The N-terminal methionine of the target, a bacterial DUF4160 domain-containing protein, was the most distinctive residue of the site, offering both a flexible hydrophobic side chain and backbone groups for hydrogen bonding. An antibody Fv was varied against this site, each mutant being compared with the best design so far, the reference. All structures and binding effects described here, however plausible, were computed rather than measured.

Target sequence: MPTVKNISSPYRFFFYSFDCNEPMHVHVQRERMACKFWLEPIALSKNHGFTSKELNTIREIIYNNRNKIVEAWHEHCGEASRSEN

Starting Fv: VH: DVQLQESGPSLVKPSQTLSLTCSVTGDSITFPDWSWIRKFPGNRLEYMGYVDDDGRTAYNPSLKSRISITRDTSKNQYYLDLNSVTTEDTATYYCANGFLDYWGQGTLVTVSA VL: DIVLTQSPATLSVTPGNSVSLSCRASQSVGEDFHWYQQKSHESPRLLIKYASERASGIPSRFRGRGRGTRFRLSINSVETEDFGMYFCQQSNSMPLTFGGGTKLEIK

This is the structural model for those sequences.
Amino acid sequence: MPTVKNISSPYRFFFYSFDCNEPMHVHVQRERMACKFWLEPIALSKNHGFTSKELNTIREIIYNNRNKIVEAWHEHCGEASRSEN
Amino acid sequence: DVQLQESGPSLVKPSQTLSLTCSVTGDSITFPDWSWIRKFPGNRLEYMGYVDDDGRTAYNPSLKSRISITRDTSKNQYYLDLNSVTTEDTATYYCANGFLDYWGQGTLVTVSA
Amino acid sequence: DIVLTQSPATLSVTPGNSVSLSCRASQSVGEDFHWYQQKSHESPRLLIKYASERASGIPSRFRGRGRGTRFRLSINSVETEDFGMYFCQQSNSMPLTFGGGTKLEIK
């Protein structure tokens, strides 16, 4: 479950190691709250415990850091999971 | 607060299947993932595997095809089955959440003829 | 598998003194690295998550640091309740792996 580095926020952005064949996504955690966002397009997949306000904040952080998160995804999953040129 | 509790037999005969239940309260097992870990005599910890929010699993290769982790979301429980046990499977078995910050109390399972 | 090697295996200390425990990973785990305490007949207790963040309720005398392959746990002014086993753990790659442990005992 590698953590995405250098995102300035109170939230943890990370990937699970077991399924890189899904569309690109990122997991987000704070305390016992967690959610999953797709990256193409950026959209909420699942939420556990975050409020709507927190989810809007998380979406904005993902939007502002999308290139970094996508790069980290490809590093984690290797070139076979890339869809970029 | 999240609480986890293991249950199942404390004694299993060689070649049988070890079956344990983890009962979770204070959170739903539908998200995030949920794990099994064991501690052998001599203080060696082994991560066994997990089940995710879609019911998919990932297992330690050391357990190969002997392990099965399943869940019942309606009971808020998840399960460990370990097939074809030997005395080397004697250990304390823990259930835990995917971040390994909430653990059950552990249950000692002895494999003996 | 990522092998975590803890040292020393046993560390004897007089209460009030400070100690440092080491853990080395066989390959980089970034900061996906954690420390646990386990006392006799108890479940593992998370102390430090993500190399340096104290878990909820953990006293400030526990501090973690490190990145990549080399990690340390420091305990300032050891108290009698601190004696027990300490395990490192990596969460970067499946299978998740633990170190062999360091026993902290009274001198």

Numbering is sequential along each chain. In the starting model, the light chain held target Met1, Thr3 and Arg12, while the heavy chain met target Tyr16, Phe18, Lys46 and His48, among others.

## Mutant 1

Heavy-chain Y102P with light-chain G30N/M94D increased predicted affinity, and all three mutations were kept. Light-chain Asn30 hydrogen-bonded to target Lys5, which glycine had not reached, and Asp94 packed against target Ser17, which methionine had only grazed. Heavy-chain Pro102 gave up the tyrosine's hydrogen bond and packing with target Arg32. The new polar contacts may have outweighed that loss, although no mutation was isolated.

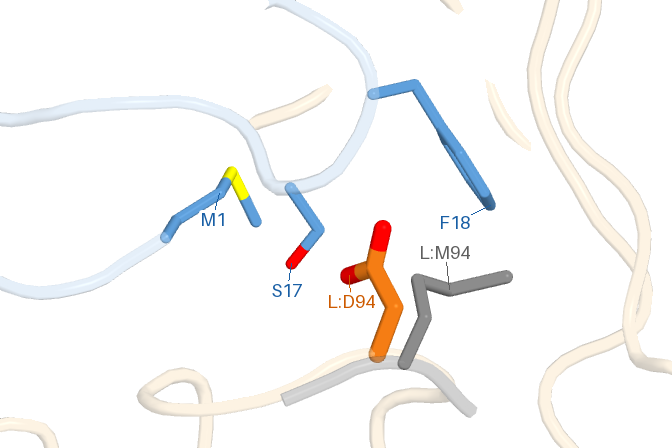
Light-chain M94D, with the old side chain in gray, the new one in orange and target Met1, Ser17 and Phe18 in blue. Throughout, dashed lines are the polar contacts of just the one model drawn; the text counts only contacts that most of the models share.

## Mutant 2

Heavy-chain D33T gave a better predicted binder and became the reference. Threonine packed on target Tyr16, here without the aspartate's hydrogen bond, though later models showed one. Heavy-chain Phe31 gained packing on target Cys35 and Lys46, and Phe99 on target Phe14. A neutral side chain was probably cheaper to bury beside the aromatic ring than a carboxylate.

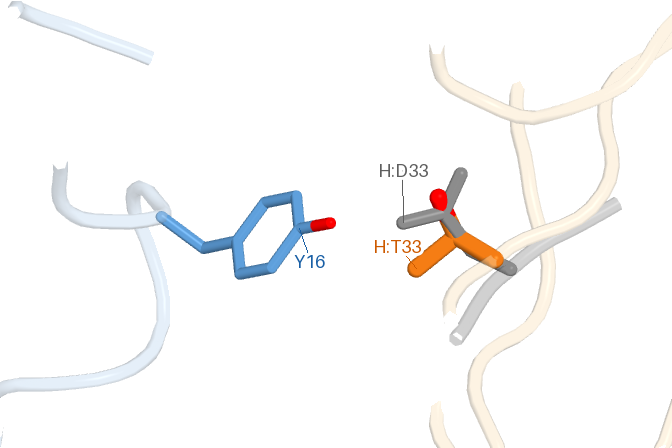
Heavy-chain D33T beside target Tyr16.

## Mutant 3

Heavy-chain D52E/D53N with light-chain Y50N was predicted to weaken binding greatly. The complex could not be modelled with confidence. In the reference, heavy-chain Asp52 packed on target Phe18, Asp53 formed a salt bridge with target Lys46, and light-chain Tyr50 lay against target Arg12. Losing the charge or the ring could each have mattered.

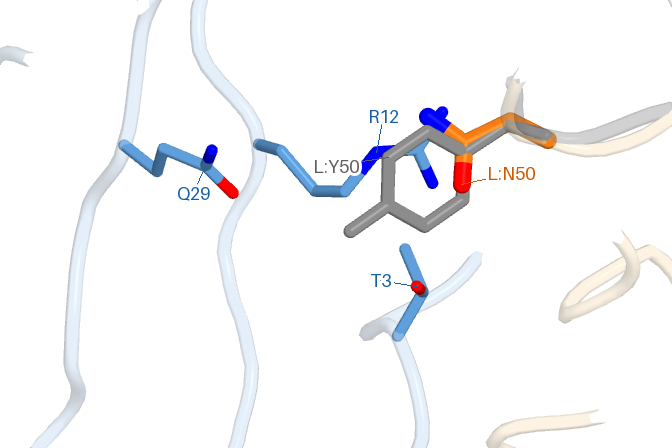
Light-chain Y50N, laid onto the earlier design's pose, near target Thr3, Arg12 and Gln29.

## Mutant 4

Heavy-chain G98V ranked higher and was carried forward. Glycine in this CDR-H3 position had scarcely reached target Met1, whereas valine packed on both Met1 and Tyr16, apparently filling a hydrophobic gap. Heavy-chain Asp53 replaced Asp27 in hydrogen bonding to target His48, and Phe31 lost its packing on target Cys35 and Lys46.

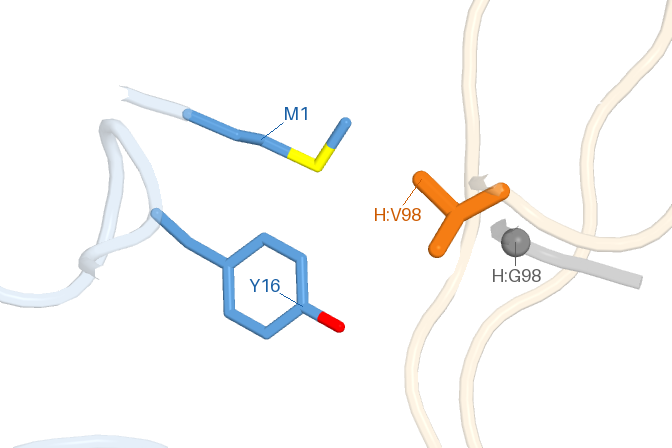
Heavy-chain G98V with target Met1 and Tyr16.

## Mutant 5

With heavy-chain T30Q/D53E/V98W, predicted affinity decreased sharply. Trp98 packed on target Phe14, Gln29 and Ala34 instead of Met1 and Tyr16, while heavy-chain Phe99 lost target Phe14, suggesting crowding. Glu53 lay against target Lys46 but lacked the aspartate's salt bridge and its hydrogen bond to His48. Gln30 made no steady contact where threonine had brushed target His48.

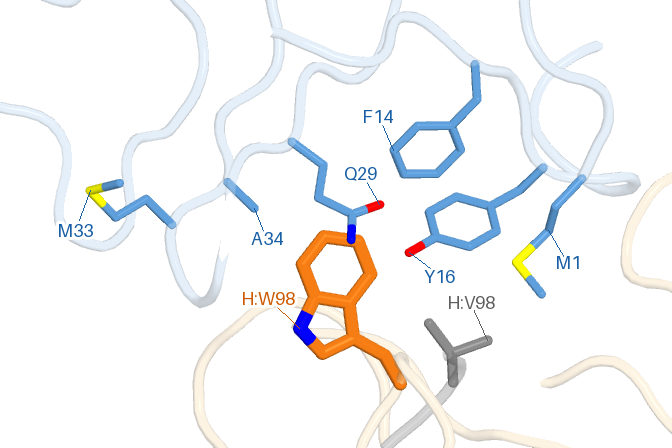
Heavy-chain V98W among target Met1, Phe14, Tyr16, Gln29 and Ala34.

## Mutant 6

Heavy-chain I29T/Y50K/D54K was a far poorer predicted binder. No reliable pose emerged. Ile29 had made no steady target contact, but Tyr50 had packed on target Tyr16 and Phe18, and Asp54 had paired with target Lys46. The lysines removed an aromatic surface and turned a complementary charge into a like one, either plausibly costly.

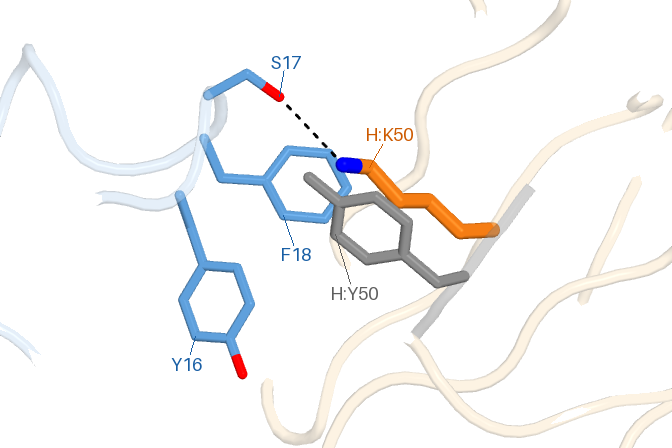
Heavy-chain Y50K near target Tyr16, Ser17 and Phe18.

## Mutant 7

Heavy-chain D27Y/Y50V with light-chain Y50W ranked much lower. The pose shifted: heavy-chain Val50 retained target Phe18 but lost Tyr16, and light-chain Trp50 packed on target Arg12 without the tyrosine's hydrogen bond. Heavy-chain Tyr27 reached target His48, where aspartate had only skimmed Arg32, but Pro32 and Asp53 lost contacts with that histidine. The new packing apparently could not offset these losses.

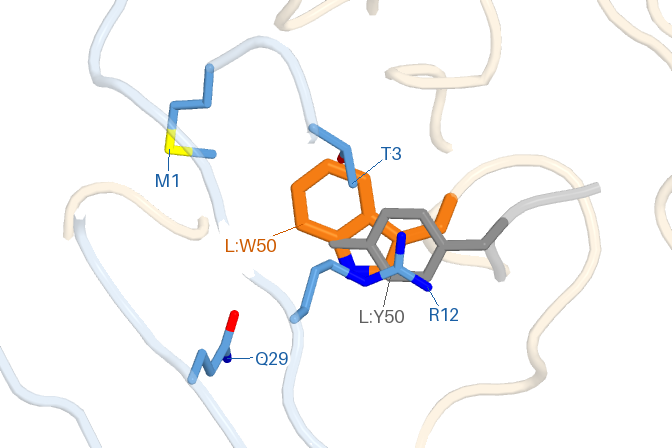
Light-chain Y50W near target Thr3, Arg12 and Gln29.

## Mutant 8

Heavy-chain F31L/R56K with light-chain L96F was predicted to strengthen binding and became the reference. Heavy-chain Leu31 packed on target Arg32 and Met33 rather than Arg32 and Ala34. Lys56 preserved the arginine's packing on target Phe18 and salt bridge with Glu22, without its close approach to the like-charged Lys36. Light-chain Phe96, like leucine, packed on target Met1. Reduced repulsion or a closer hydrophobic fit might explain the gain.

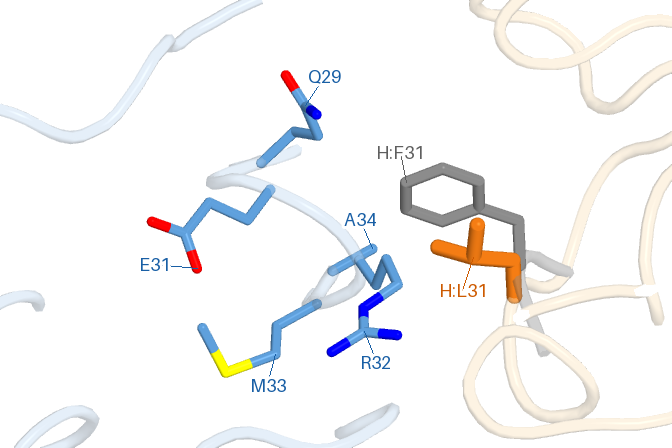
Heavy-chain F31L beside target Arg32, Met33 and Ala34.

## Mutant 9

Predicted affinity fell steeply for heavy-chain D27E/F99I with light-chain D32S. The binding pose was uncertain. Heavy-chain Asp27 had been peripheral, but Phe99 had packed on target Met1, Phe14 and Gln29, and light-chain Asp32 had packed on target Pro2 and hydrogen-bonded to the backbone and side chain of Thr3. Smaller residues may have loosened the hold on the N-terminus from both chains.

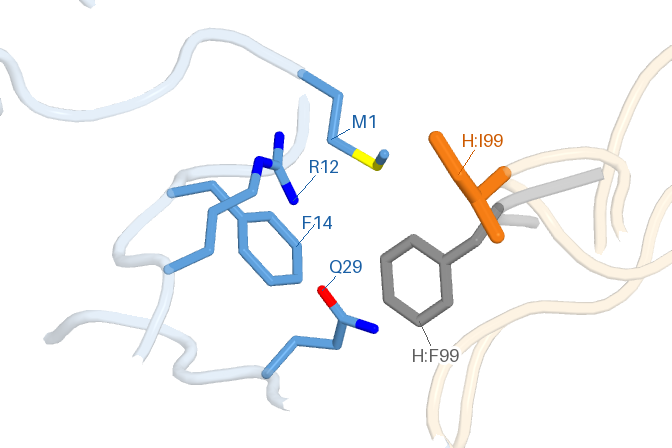
Heavy-chain F99I, laid onto the earlier design's pose, near target Met1, Phe14 and Gln29.

## Mutant 10

Heavy-chain T33D/V98L with light-chain N30D made a much poorer predicted binder. This was despite added contacts: heavy-chain Leu98 packed on target Tyr16 as well as Met1, and light-chain Asp30 formed a salt bridge with target Lys5, which asparagine now hardly met. Heavy-chain Asp33 kept the hydrogen bond to target Tyr16 but lost the packing, and residues 30 to 32 of that chain each lost a contact. Restoring the aspartate probably contributed, consistent with mutant 2.

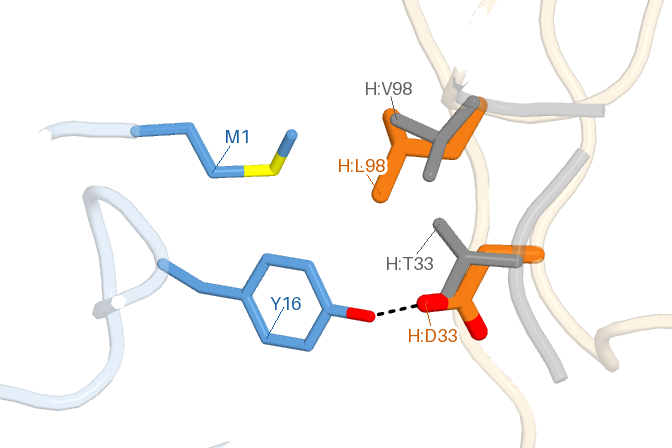
Heavy-chain T33D/V98L with target Met1 and Tyr16.

## Mutant 11

Heavy-chain T30V/F99I with light-chain F96I was predicted to weaken binding. Heavy-chain Ile99 lost the ring's packing on target Met1, Phe14 and Gln29, and light-chain Ile96 only grazed Met1. Heavy-chain Val30 lacked the backbone hydrogen bond that threonine now made to target His48. Although hydrophobic, the isoleucines seemed too short to replace the rings.

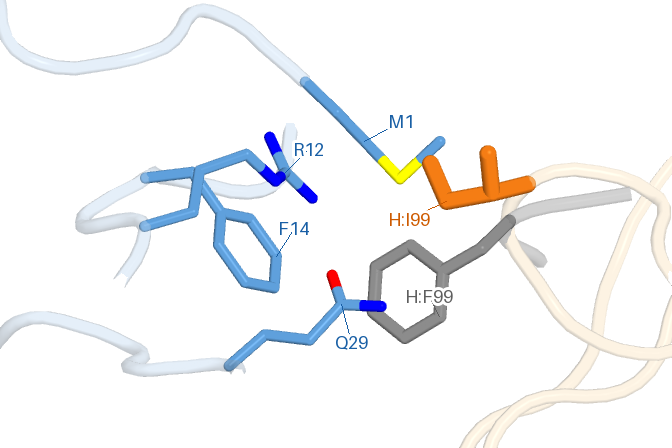
Heavy-chain F99I near target Met1, Arg12, Phe14 and Gln29.

## Mutant 12

Light-chain S91W greatly decreased predicted affinity. Tryptophan kept the serine's backbone hydrogen bond with target Met1 and added packing on Met1 and Arg12, while light-chain Tyr50 gained a hydrogen bond to target Gln29. However, light-chain Asp32 lost its packing on target Pro2, and heavy-chain Pro32 on target Ala34. The indole may have crowded the N-terminus, though the contacts did not fully explain so large a drop.

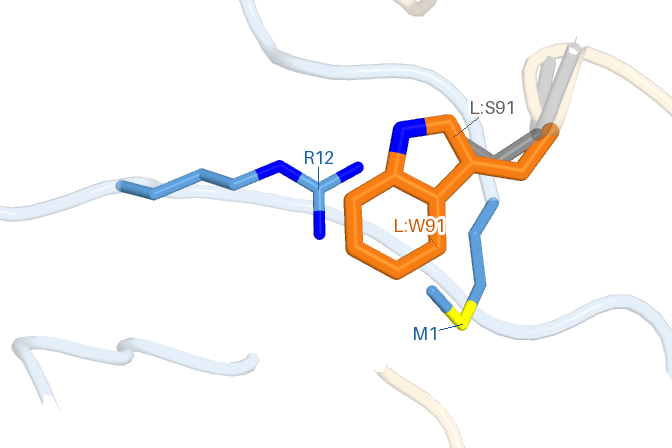
Light-chain S91W beside target Met1 and Arg12.

## Mutant 13

Heavy-chain P32D ranked far lower. Proline had packed on target Ala34 and His48, whereas aspartate made no steady contact. The surrounding CDR-H1 contacts were reshuffled: Thr30 lost its hydrogen bond to target His48, and Leu31 moved from target Arg32 and Met33 to His48. Proline probably supplied both a nonpolar surface and a restraint on loop shape.

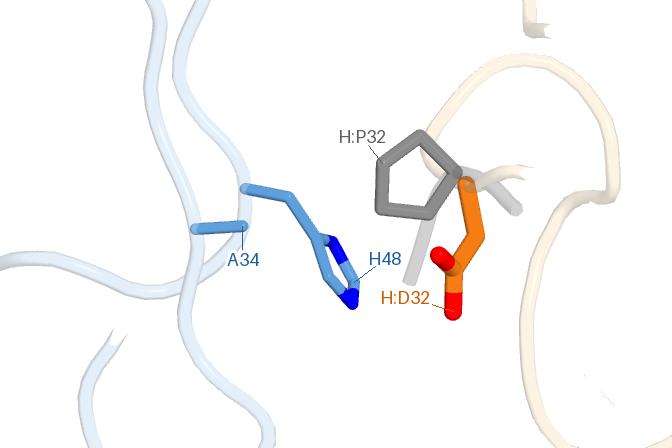
Heavy-chain P32D near target Ala34 and His48.

## Mutant 14

Heavy-chain S28Y/K56F/T57M was a poorer predicted binder. Phe56 still packed on target Phe18 but could not form the lysine's salt bridge with Glu22, a plausible cause of the decline. Tyr28 added packing on target Arg32, Met57 lost the threonine's marginal contact with target Phe18, and heavy-chain Pro32 lost target Ala34.

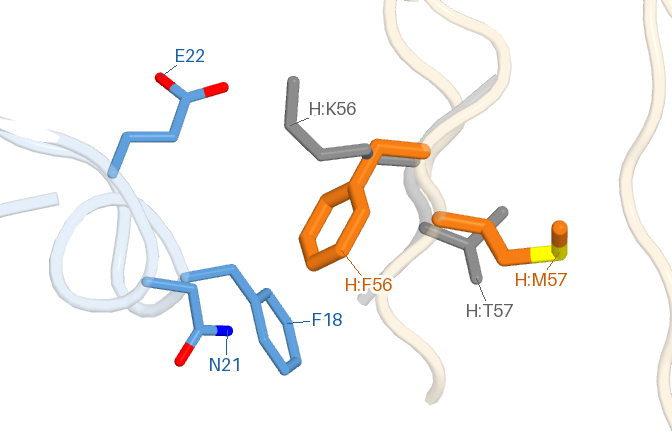
Heavy-chain K56F/T57M near target Phe18, Asn21 and Glu22.

## Mutant 15

Light-chain S93W left predicted affinity essentially unchanged and was not kept. Serine had lightly contacted target Met1; tryptophan instead packed on target Arg82, to which light-chain Asn92 gained a hydrogen bond. This arginine lies near the C-terminus, where mobility might limit the value of a contact.

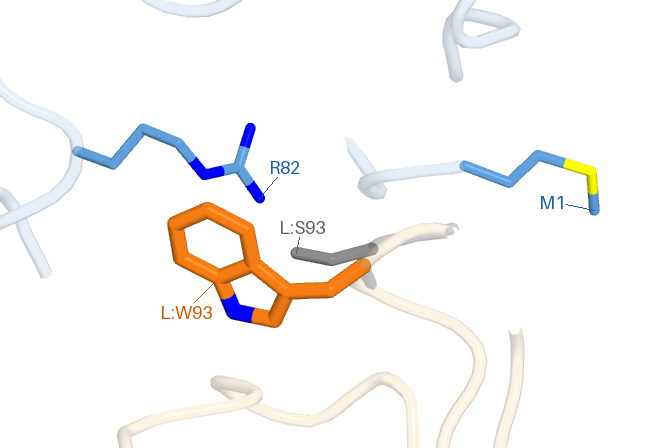
Light-chain S93W with target Met1 and Arg82.

## The resulting design and the site's preferences

Mutant 8 was the best overall, carrying heavy-chain F31L/D33T/R56K/G98V/Y102P and light-chain G30N/M94D/L96F. It ranked far above the start, with a confidently predicted interface.

Final Fv: VH: DVQLQESGPSLVKPSQTLSLTCSVTGDSITLPTWSWIRKFPGNRLEYMGYVDDDGKTAYNPSLKSRISITRDTSKNQYYLDLNSVTTEDTATYYCANVFLDPWGQGTLVTVSA VL: DIVLTQSPATLSVTPGNSVSLSCRASQSVNEDFHWYQQKSHESPRLLIKYASERASGIPSRFRGRGRGTRFRLSINSVETEDFGMYFCQQSNSDPFTFGGGTKLEIK

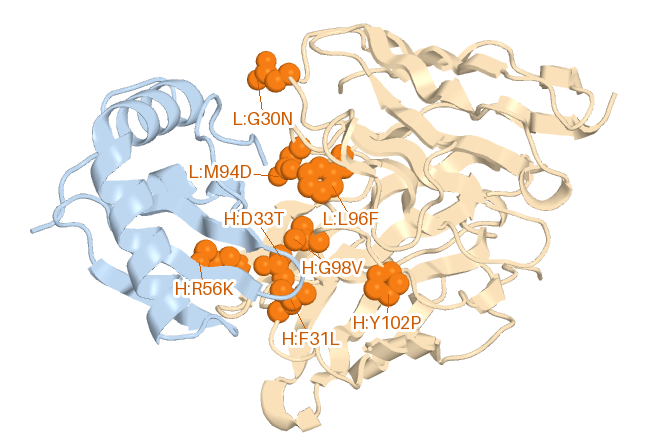
The final complex, with the target in pale blue, the binder in pale orange and side chains that differ from the start as orange spheres.

The predictions favored a close hydrophobic enclosure of target Met1 by heavy-chain Val98 and Phe99 and light-chain Phe96. A small light-chain Ser91 and its neighbor Asn92 bound the methionine's backbone, while light-chain Asp32 held target Thr3. Target Tyr16 and Phe18 suited a neutral heavy-chain Thr33 and an aromatic heavy-chain Tyr50, and target Ala34 and His48 suited heavy-chain Pro32. Around these, the preferred designs paired heavy-chain Asp53 and Asp54 with target Lys46, heavy-chain Lys56 with target Glu22, and light-chain Tyr50 with target Arg12.

Single mutations argued most clearly for valine over glycine at heavy-chain 98, and against aspartate at heavy-chain 32 or 33 and tryptophan at light-chain 91. Combined mutations suggested, less directly, avoiding tryptophan at heavy-chain 98, the loss of interface aromatic rings and the disruption of salt bridges. Side chains that fitted the existing pose fared better in the predictions than bulk that merely added contacts.